Q: The target is a tail fiber assembly protein from Xenorhabdus, possibly just one domain of it: MNYYYSAQKNGFYPVSMKQDYLHSDSWPEDGIEVDENVFTEFAGNIPPEGKMRIAGDDGLPAWGNIPQPTKEELKQQAERKKQSLLNNADKQIMRLERIIKRNIATDDEVNRLDNWELYSIELSRLDCSKGPDINWPEKPE

The starting minibinder is: RKMSFKELSRKIISAAGNPRLAQQVIESLSDFIEENPDDLDEEDVEAFLEQNKDLFEEFIDSLPPLEREKLAEAIKEFLRDLINR

Predicted complex (target, then binder):
Amino acid sequence: MNYYYSAQKNGFYPVSMKQDYLHSDSWPEDGIEVDENVFTEFAGNIPPEGKMRIAGDDGLPAWGNIPQPTKEELKQQAERKKQSLLNNADKQIMRLERIIKRNIATDDEVNRLDNWELYSIELSRLDCSKGPDINWPEKPE
Amino acid sequence: RKMSFKELSRKIISAAGNPRLAQQVIESLSDFIEENPDDLDEEDVEAFLEQNKDLFEEFIDSLPPLEREKLAEAIKEFLRDLINR
């Protein structure tokens, strides 16, 4: 089976599905027909270590180095992680508060609530602009 | 049969036209899995998707149109399967 490779999209389109793509107005304008072994190498197989498929200067797929994340990308990654950890901490806090409100909490559960609240506060104060240099607090037990 | 994170990551890489977005999507999913080893429910998955909405929308929009729904559903199915582990 042959494929159409679009350098602009950096993606493969099966030739057998060309009419479906044309019907949906999504067939690439800049494609080059390649055979299945090109598809297998660049889309089927696991990329070589440290490499990603990129569009080569000749309009064909090539292996390129994984780009270093930008400062903004590192900040966004950290912000997403921080919010994910805060959401989980909120869940733990709400569950423990319910147990305490029902007057069935053990001393351990009271201590766990204190620990999760401190953890949440530490998280909320992290400066995500420091990306890879962030000291993530240790998740409570 | 449940899809492993390795299999999902391969689908993301194979479909991606934008390697930087693909890496960010994979990292976001990896962090979610590591941060939620237990006690994962549907509300957690919904919160994760909302928190990462802009990233996932940008990634999905970068795909060929016919691939968009397939890959979006694969990601959602993977996340739902985490609830049942």
């Amino acid at each position: 089976m042959n494929y159409y490779y679009s350098a602009q999209k950096n993606g493969f389109y099966p030739v057998s599905m060309k009419q479906d793509y044309l019907h949906s107005d999504s067939w690439p304008e800049d494609g080059i027909e390649v055979d299945e072994n090109v598809f297998t190498e660049f889309a089927g197989n696991i990329p070589p270590e440290g490499k990603m498929r990129i569009a080569g200067d000749d309009g064909l797929p090539a292996w390129g180095n994984i780009p270093q994340p930008t400062k903004e990308e590192l900040k966004q990654q950290a912000e997403r992680k921080k919010q994910s950890l805060l959401n989980n901490a909120d869940k733990q806090i709400m569950r423990l508060e319910r147990i305490i409100k029902r007057n069935i909490a053990t001393d351990d559960e009271v201590n766990r609530l204190d620990n999760w609240e401190l953890y949440s506060i530490e998280l909320s104060r992290l400066d995500c602009s420091k990306g890879p240099d962030i000291n993530w607090p240790e998740k409570p037990e | 049969r449940k899809m492993s994170f390795k299999e999902l990551s391969r689908k993301i890489i194979s479909a991606a036209g934008n390697p930087r977005l693909a890496q960010q999507v994979i990292e976001s999913l990896s962090d979610f899995i590591e941060e939620n080893p237990d006690d994962l429910d549907e509300e957690d998955v919904e919160a994760f998707l909302e928190q990462n909405k802009d990233l996932f929308e940008e990634f999905i929009d970068s795909l060929p149109p016919l691939e968009r729904e397939k890959l979006a559903e694969a990601i959602k199915e993977f996340l739902r399967d985490l609830i049942n582990r």

A: All structures and effects here come from comparing computed models of the interface, not from measurement.

Q: Binder D31, in helix 2, grazes target K81. Is the D31→F variant predicted to bind more strongly or more weakly than the starting design?

A: More strongly, so it becomes the incumbent. F31 rests against K81, probably because a ring can cover the lysine's hydrocarbon stem. Binder Q24 also meets target E73, and binder E35 gains a salt bridge to target K139.

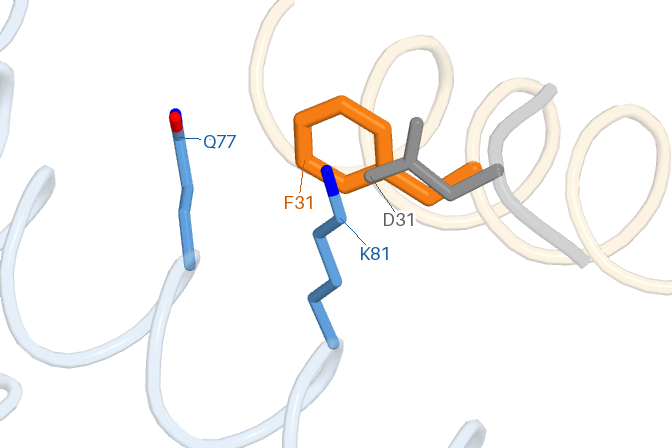
Binder D31→F beside target Q77 and K81, with the old side chain gray, the new one orange and target residues blue. These views use one predicted model apiece and draw its polar contacts as dashes; the text counts only contacts that most of the models share.

Q: Binder L55, in helix 3, lightly touches target R80. Does L55→E improve the modelled fit?

A: No, predicted binding worsens sharply, and no reliable pose emerges. So slight a contact doesn't explain this, though the leucine may support the binder's own fold.

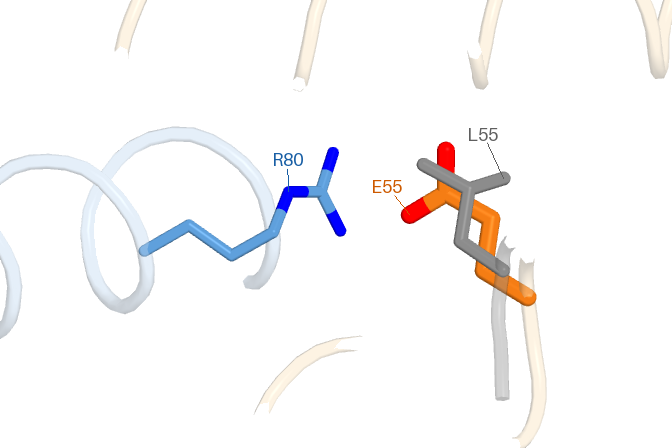
Binder L55→E with target R80.

Q: Binder N36, in a loop, brushes target S84. Is it true that N36→Q would leave binding unaffected?

A: Yes, the prediction is essentially unchanged. Q36 finds no lasting partner, suggesting a peripheral position. Binder D39 gains a salt bridge to target R95, without evident benefit.

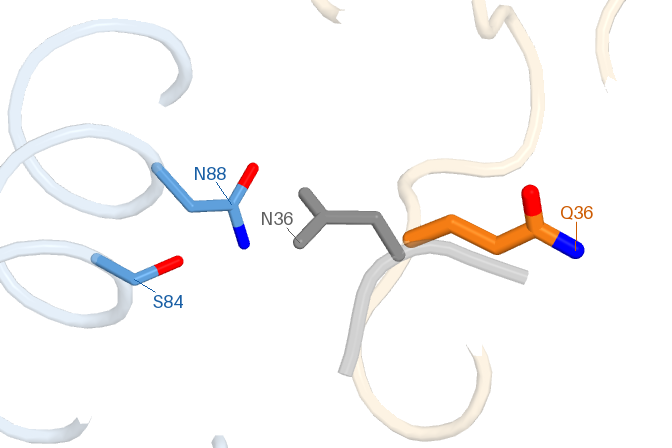
Binder N36→Q with target S84 and N88.

Q: Binder Q24, in helix 2, lies against target E73. Could Q24→N cost some grip?

A: Yes, the predicted grip loosens. N24 only skims target Q77 and R80, apparently too short to reach E73. Binder Q23 also loses target I66, and binder L66 loses target M17.

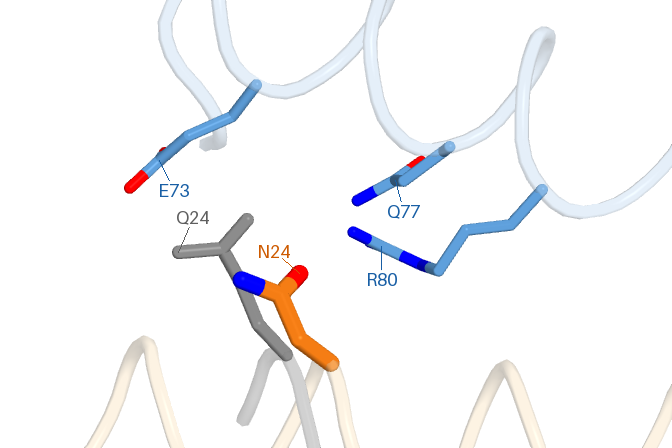
Binder Q24→N with target E73, Q77 and R80.

Q: Binder A16, in a loop, makes a backbone hydrogen bond to target R53. Where does A16→P stand against the incumbent?

A: Behind it in predicted binding. P16 merely grazes target G11, F12 and R53. Backbone bonds from binder S14 to R53 and binder G17 to target N10 vanish, as does binder I13's contact with target M52. Proline's ring and missing amide hydrogen probably disturb this close approach.

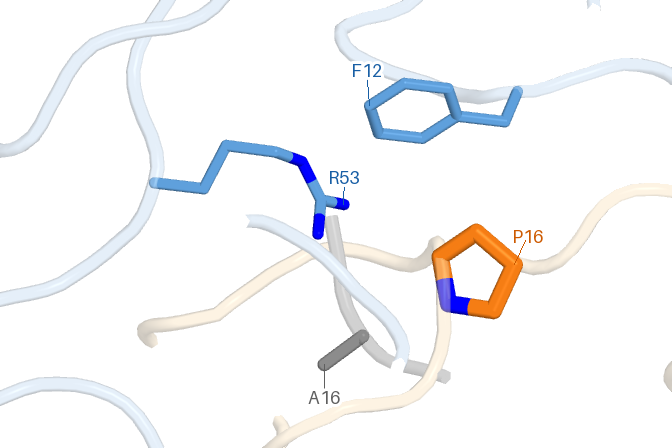
Binder A16→P with target F12 and R53, the old binder laid onto the new pose.

Q: Binder D44, in helix 3, leans on target K91 and forms a salt bridge with it. Is the D44→K variant a stronger or a weaker binder?

A: Neither; it is predicted to bind equivalently. K44 has no stable target contact, and binder E35 slips off target L85. The salt bridge seems dispensable, perhaps because water competes for it.

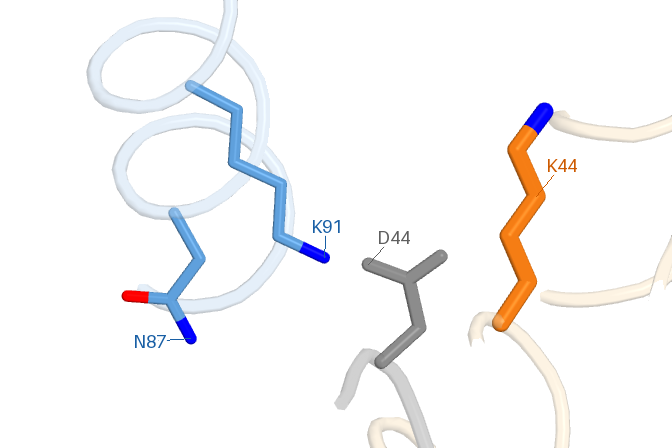
Binder D44→K with target N87 and K91.

Q: Binder Q51, in helix 3, sits against target Q83. Does Q51→N improve complementarity?

A: Yes, predicted binding improves, and this variant becomes the incumbent. N51 keeps Q83 and hydrogen-bonds to the backbone of target R80, although binder E35 loses target L85. The shorter side chain likely places its amide at a better distance.

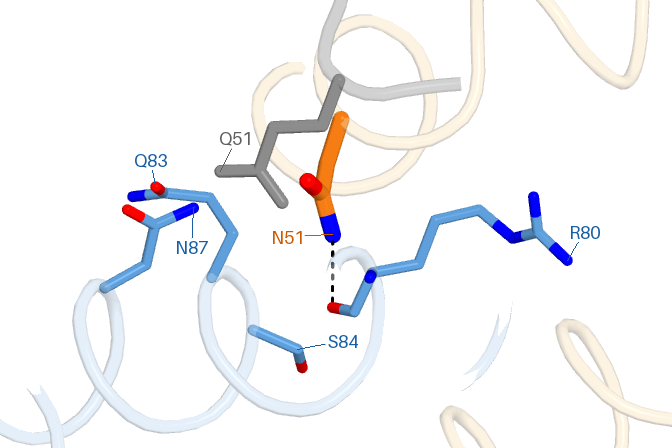
Binder Q51→N with target R80, Q83, S84 and N87.

Q: In the incumbent, binder N36 has no lasting target contact. Would N36→Y leave binding unaffected?

A: Essentially, yes, according to the models. Y36 just reaches target S84. Binder E35 gains a backbone bond to target K139, while binder P64 loses target Y21. As with glutamine, there seems little here to hold.

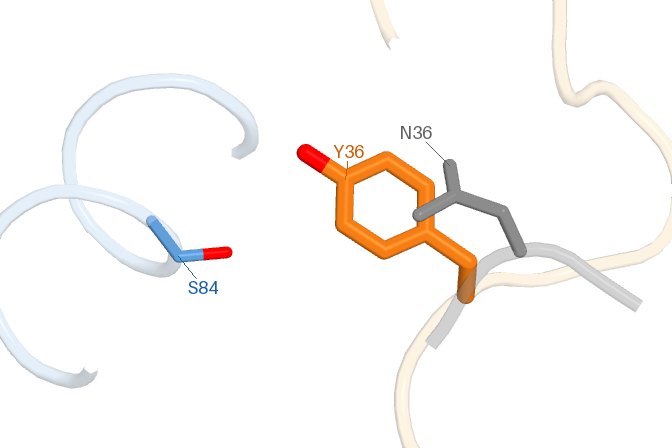
Binder N36→Y with target S84.

Q: Binder R10, in helix 1, rests on target I46. Could R10→Y weaken the grip?

A: No, the predicted grip stays about as before. Y10 covers I46 too, so nonpolar contact may matter more here than charge. Binder Q23 picks up target M52 and binder E35 regains target L85, with no clear payoff.

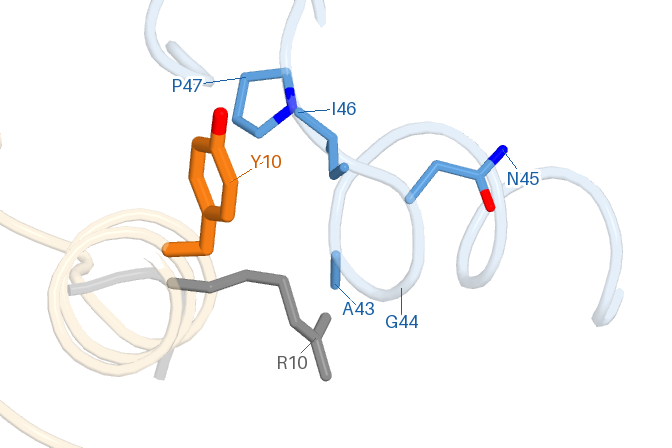
Binder R10→Y with target A43, G44, N45, I46 and P47.

Q: Binder S14, in helix 1, touches target A43 and hydrogen-bonds to its backbone, while its own backbone bonds to target R53. Where does S14→E stand?

A: Behind the incumbent in the predictions. E14 presses on target F39 and A43 but makes neither bond, and binder R10 loses target I46. A long, charged side chain probably suits this nonpolar spot poorly. New bonds from binder D39 to target K91 and R95 don't compensate.

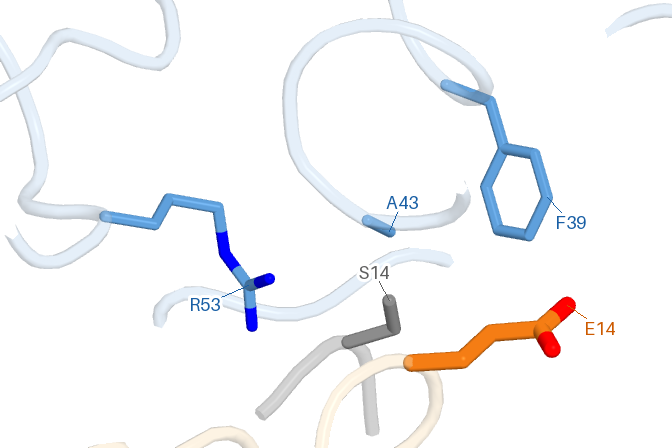
Binder S14→E with target F39, A43 and R53.

Q: Binder A16 still has its backbone bond to target R53. Is A16→R expected to bind more strongly or more weakly?

A: Far more weakly. R16 only brushes target N10, G11, F12 and R53. The R53 bond goes, along with binder G17's bond to N10, though binder D39 gains a backbone bond to target K91. Proline breaks the same bonds, so this loop seems to have little room beyond alanine.

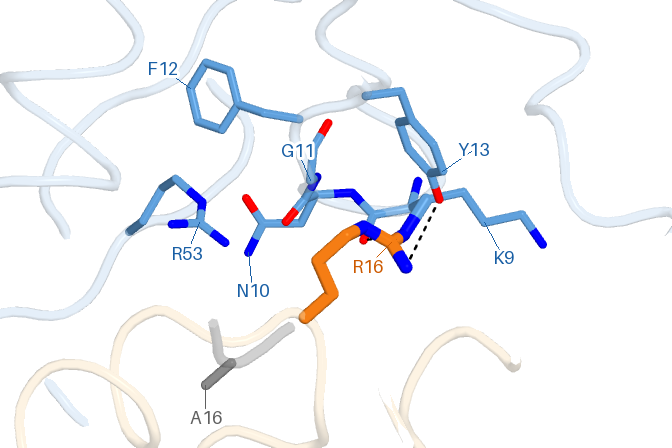
Binder A16→R with target K9, N10, G11, F12, Y13 and R53.

Q: Binder P19, in helix 2, lies on target M52. Does P19→Y improve the fit?

A: No, predicted binding worsens. Y19 touches both M52 and target I66, but binder Q23 loses I66. The bulky ring may simply displace its neighbour.

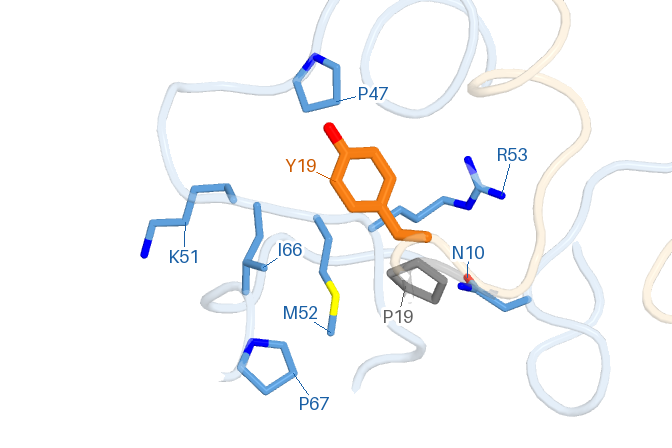
Binder P19→Y with target N10, P47, K51, M52, R53, I66 and P67.

Q: Binder R20, in helix 2, contacts target P67 and E73, with a salt bridge to E73 and a hydrogen bond to the backbone of target Q68. Is it true that R20→F would make no difference?

A: No, binding is predicted to drop. F20 only leans on E73, and the likely cost is the polar bonds a phenyl ring cannot make. Binder S14 loses its backbone bond to target R53, and binder Q23 loses target I66. Binder D39 gains bonds to target K91 and R95, again not enough.

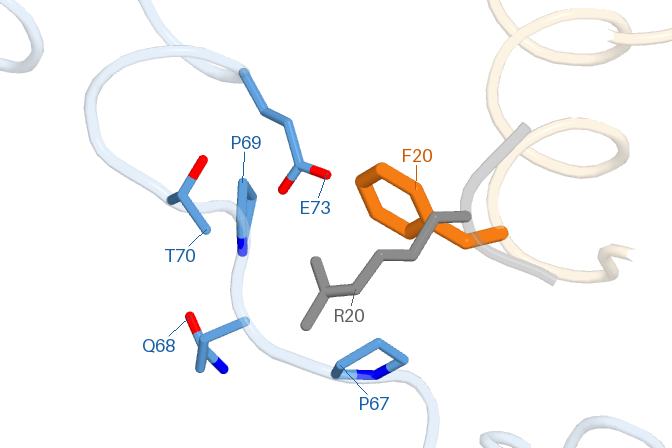
Binder R20→F with target P67, Q68, P69, T70 and E73.

Q: Binder S14 still touches target A43 and bonds to both A43 and target R53. Could S14→A cost some grip?

A: No, the modelled grip holds about level. A14 keeps only the backbone bond to R53. The serine hydroxyl thus looks optional, which points to size or charge as glutamate's problem.

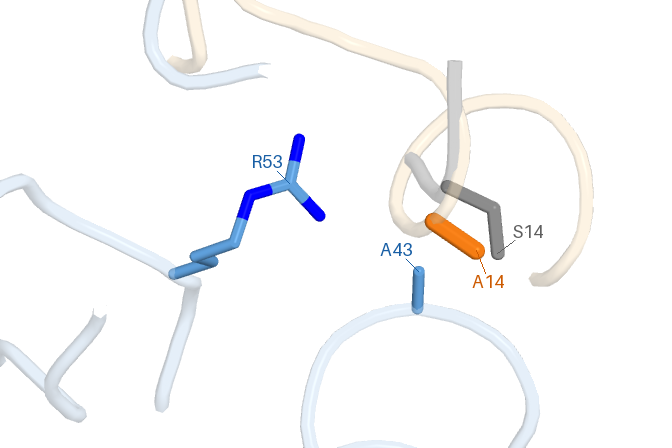
Binder S14→A with target A43 and R53.

Q: Binder P19 still rests on target M52. Where does P19→Q stand?

A: Ahead in predicted binding, making it the incumbent. Q19 lies along both M52 and target R53. Binder I13 takes over from S14 in backbone bonding to R53, binder R20 bonds to the backbone of target P67, and binder D39's backbone bonds to target K91. Binder Q24 loses a hydrogen bond to target R80. A slender, flexible side chain may settle where tyrosine's ring cannot.

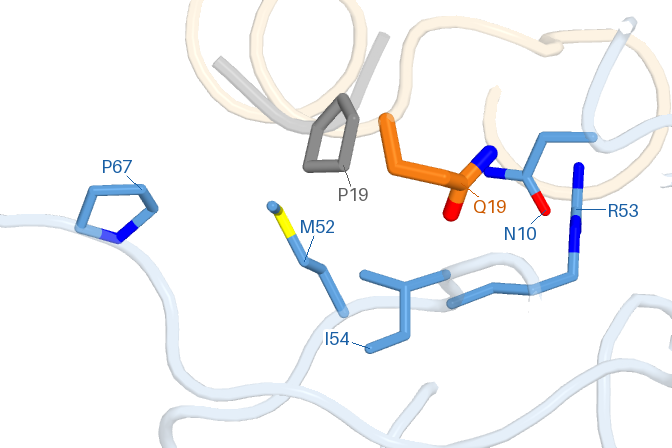
Binder P19→Q with target N10, M52, R53, I54 and P67.

Q: Binder I13, in helix 1, sits on target P47 and has that backbone bond to target R53. Is the I13→Y variant stronger or weaker?

A: Neither; predicted binding is comparable, so the incumbent stays. Y13 on the binder keeps both contacts and adds target I46. Binder R10 meets target G44, and binder S14 bonds to the backbone of target A43. The contacts don't explain why these additions bring no gain.

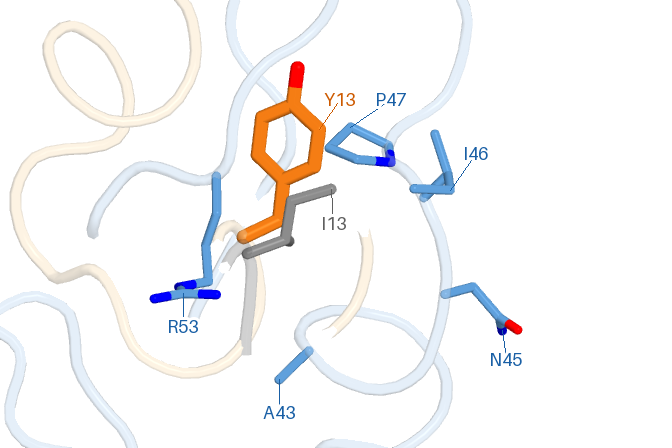
Binder I13→Y with target A43, N45, I46, P47 and R53.

Q: Which design is best overall?

A: The one carrying D31→F, Q51→N and P19→Q. It has a confidently modelled interface and is predicted to bind far better than the start: RKMSFKELSRKIISAAGNQRLAQQVIESLSFFIEENPDDLDEEDVEAFLENNKDLFEEFIDSLPPLEREKLAEAIKEFLRDLINR

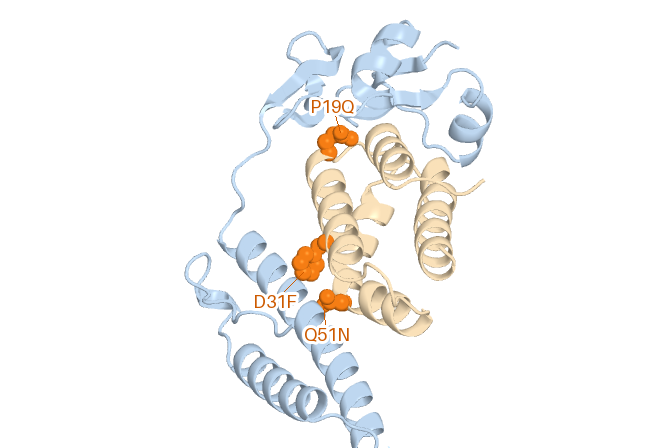
The final complex, with the target pale blue, the binder pale orange and the side chains that differ from the start as orange spheres.

Q: What does this target want from a binder?

A: The predictions favor a close backbone approach to target N10 and R53, made by binder I13, A16 and G17. Small residues suit binder positions 14 and 16: serine or alanine at 14, alanine at 16. Next door, they favor flexible Q19 along target M52 and R53, and R20 bonding to target P67, Q68 and E73.

Along the target helix, they favor aromatic F31 against K81 and L85, the short amide of N51 at R80's backbone, and nonpolar L55 beside R80. Binder P64, P65 and L66 also cover target Y13, M17, D20, Y21 and S26, though no variant tests them.

Binder positions 10, 13, 36 and 44 tolerate the substitutions tried, and extra salt bridges near target K91 and R95 show no clear benefit. The predictions argue against glutamate at binder positions 14 and 55, proline or arginine at 16, tyrosine at 19, phenylalanine at 20, and shortening Q24 to asparagine.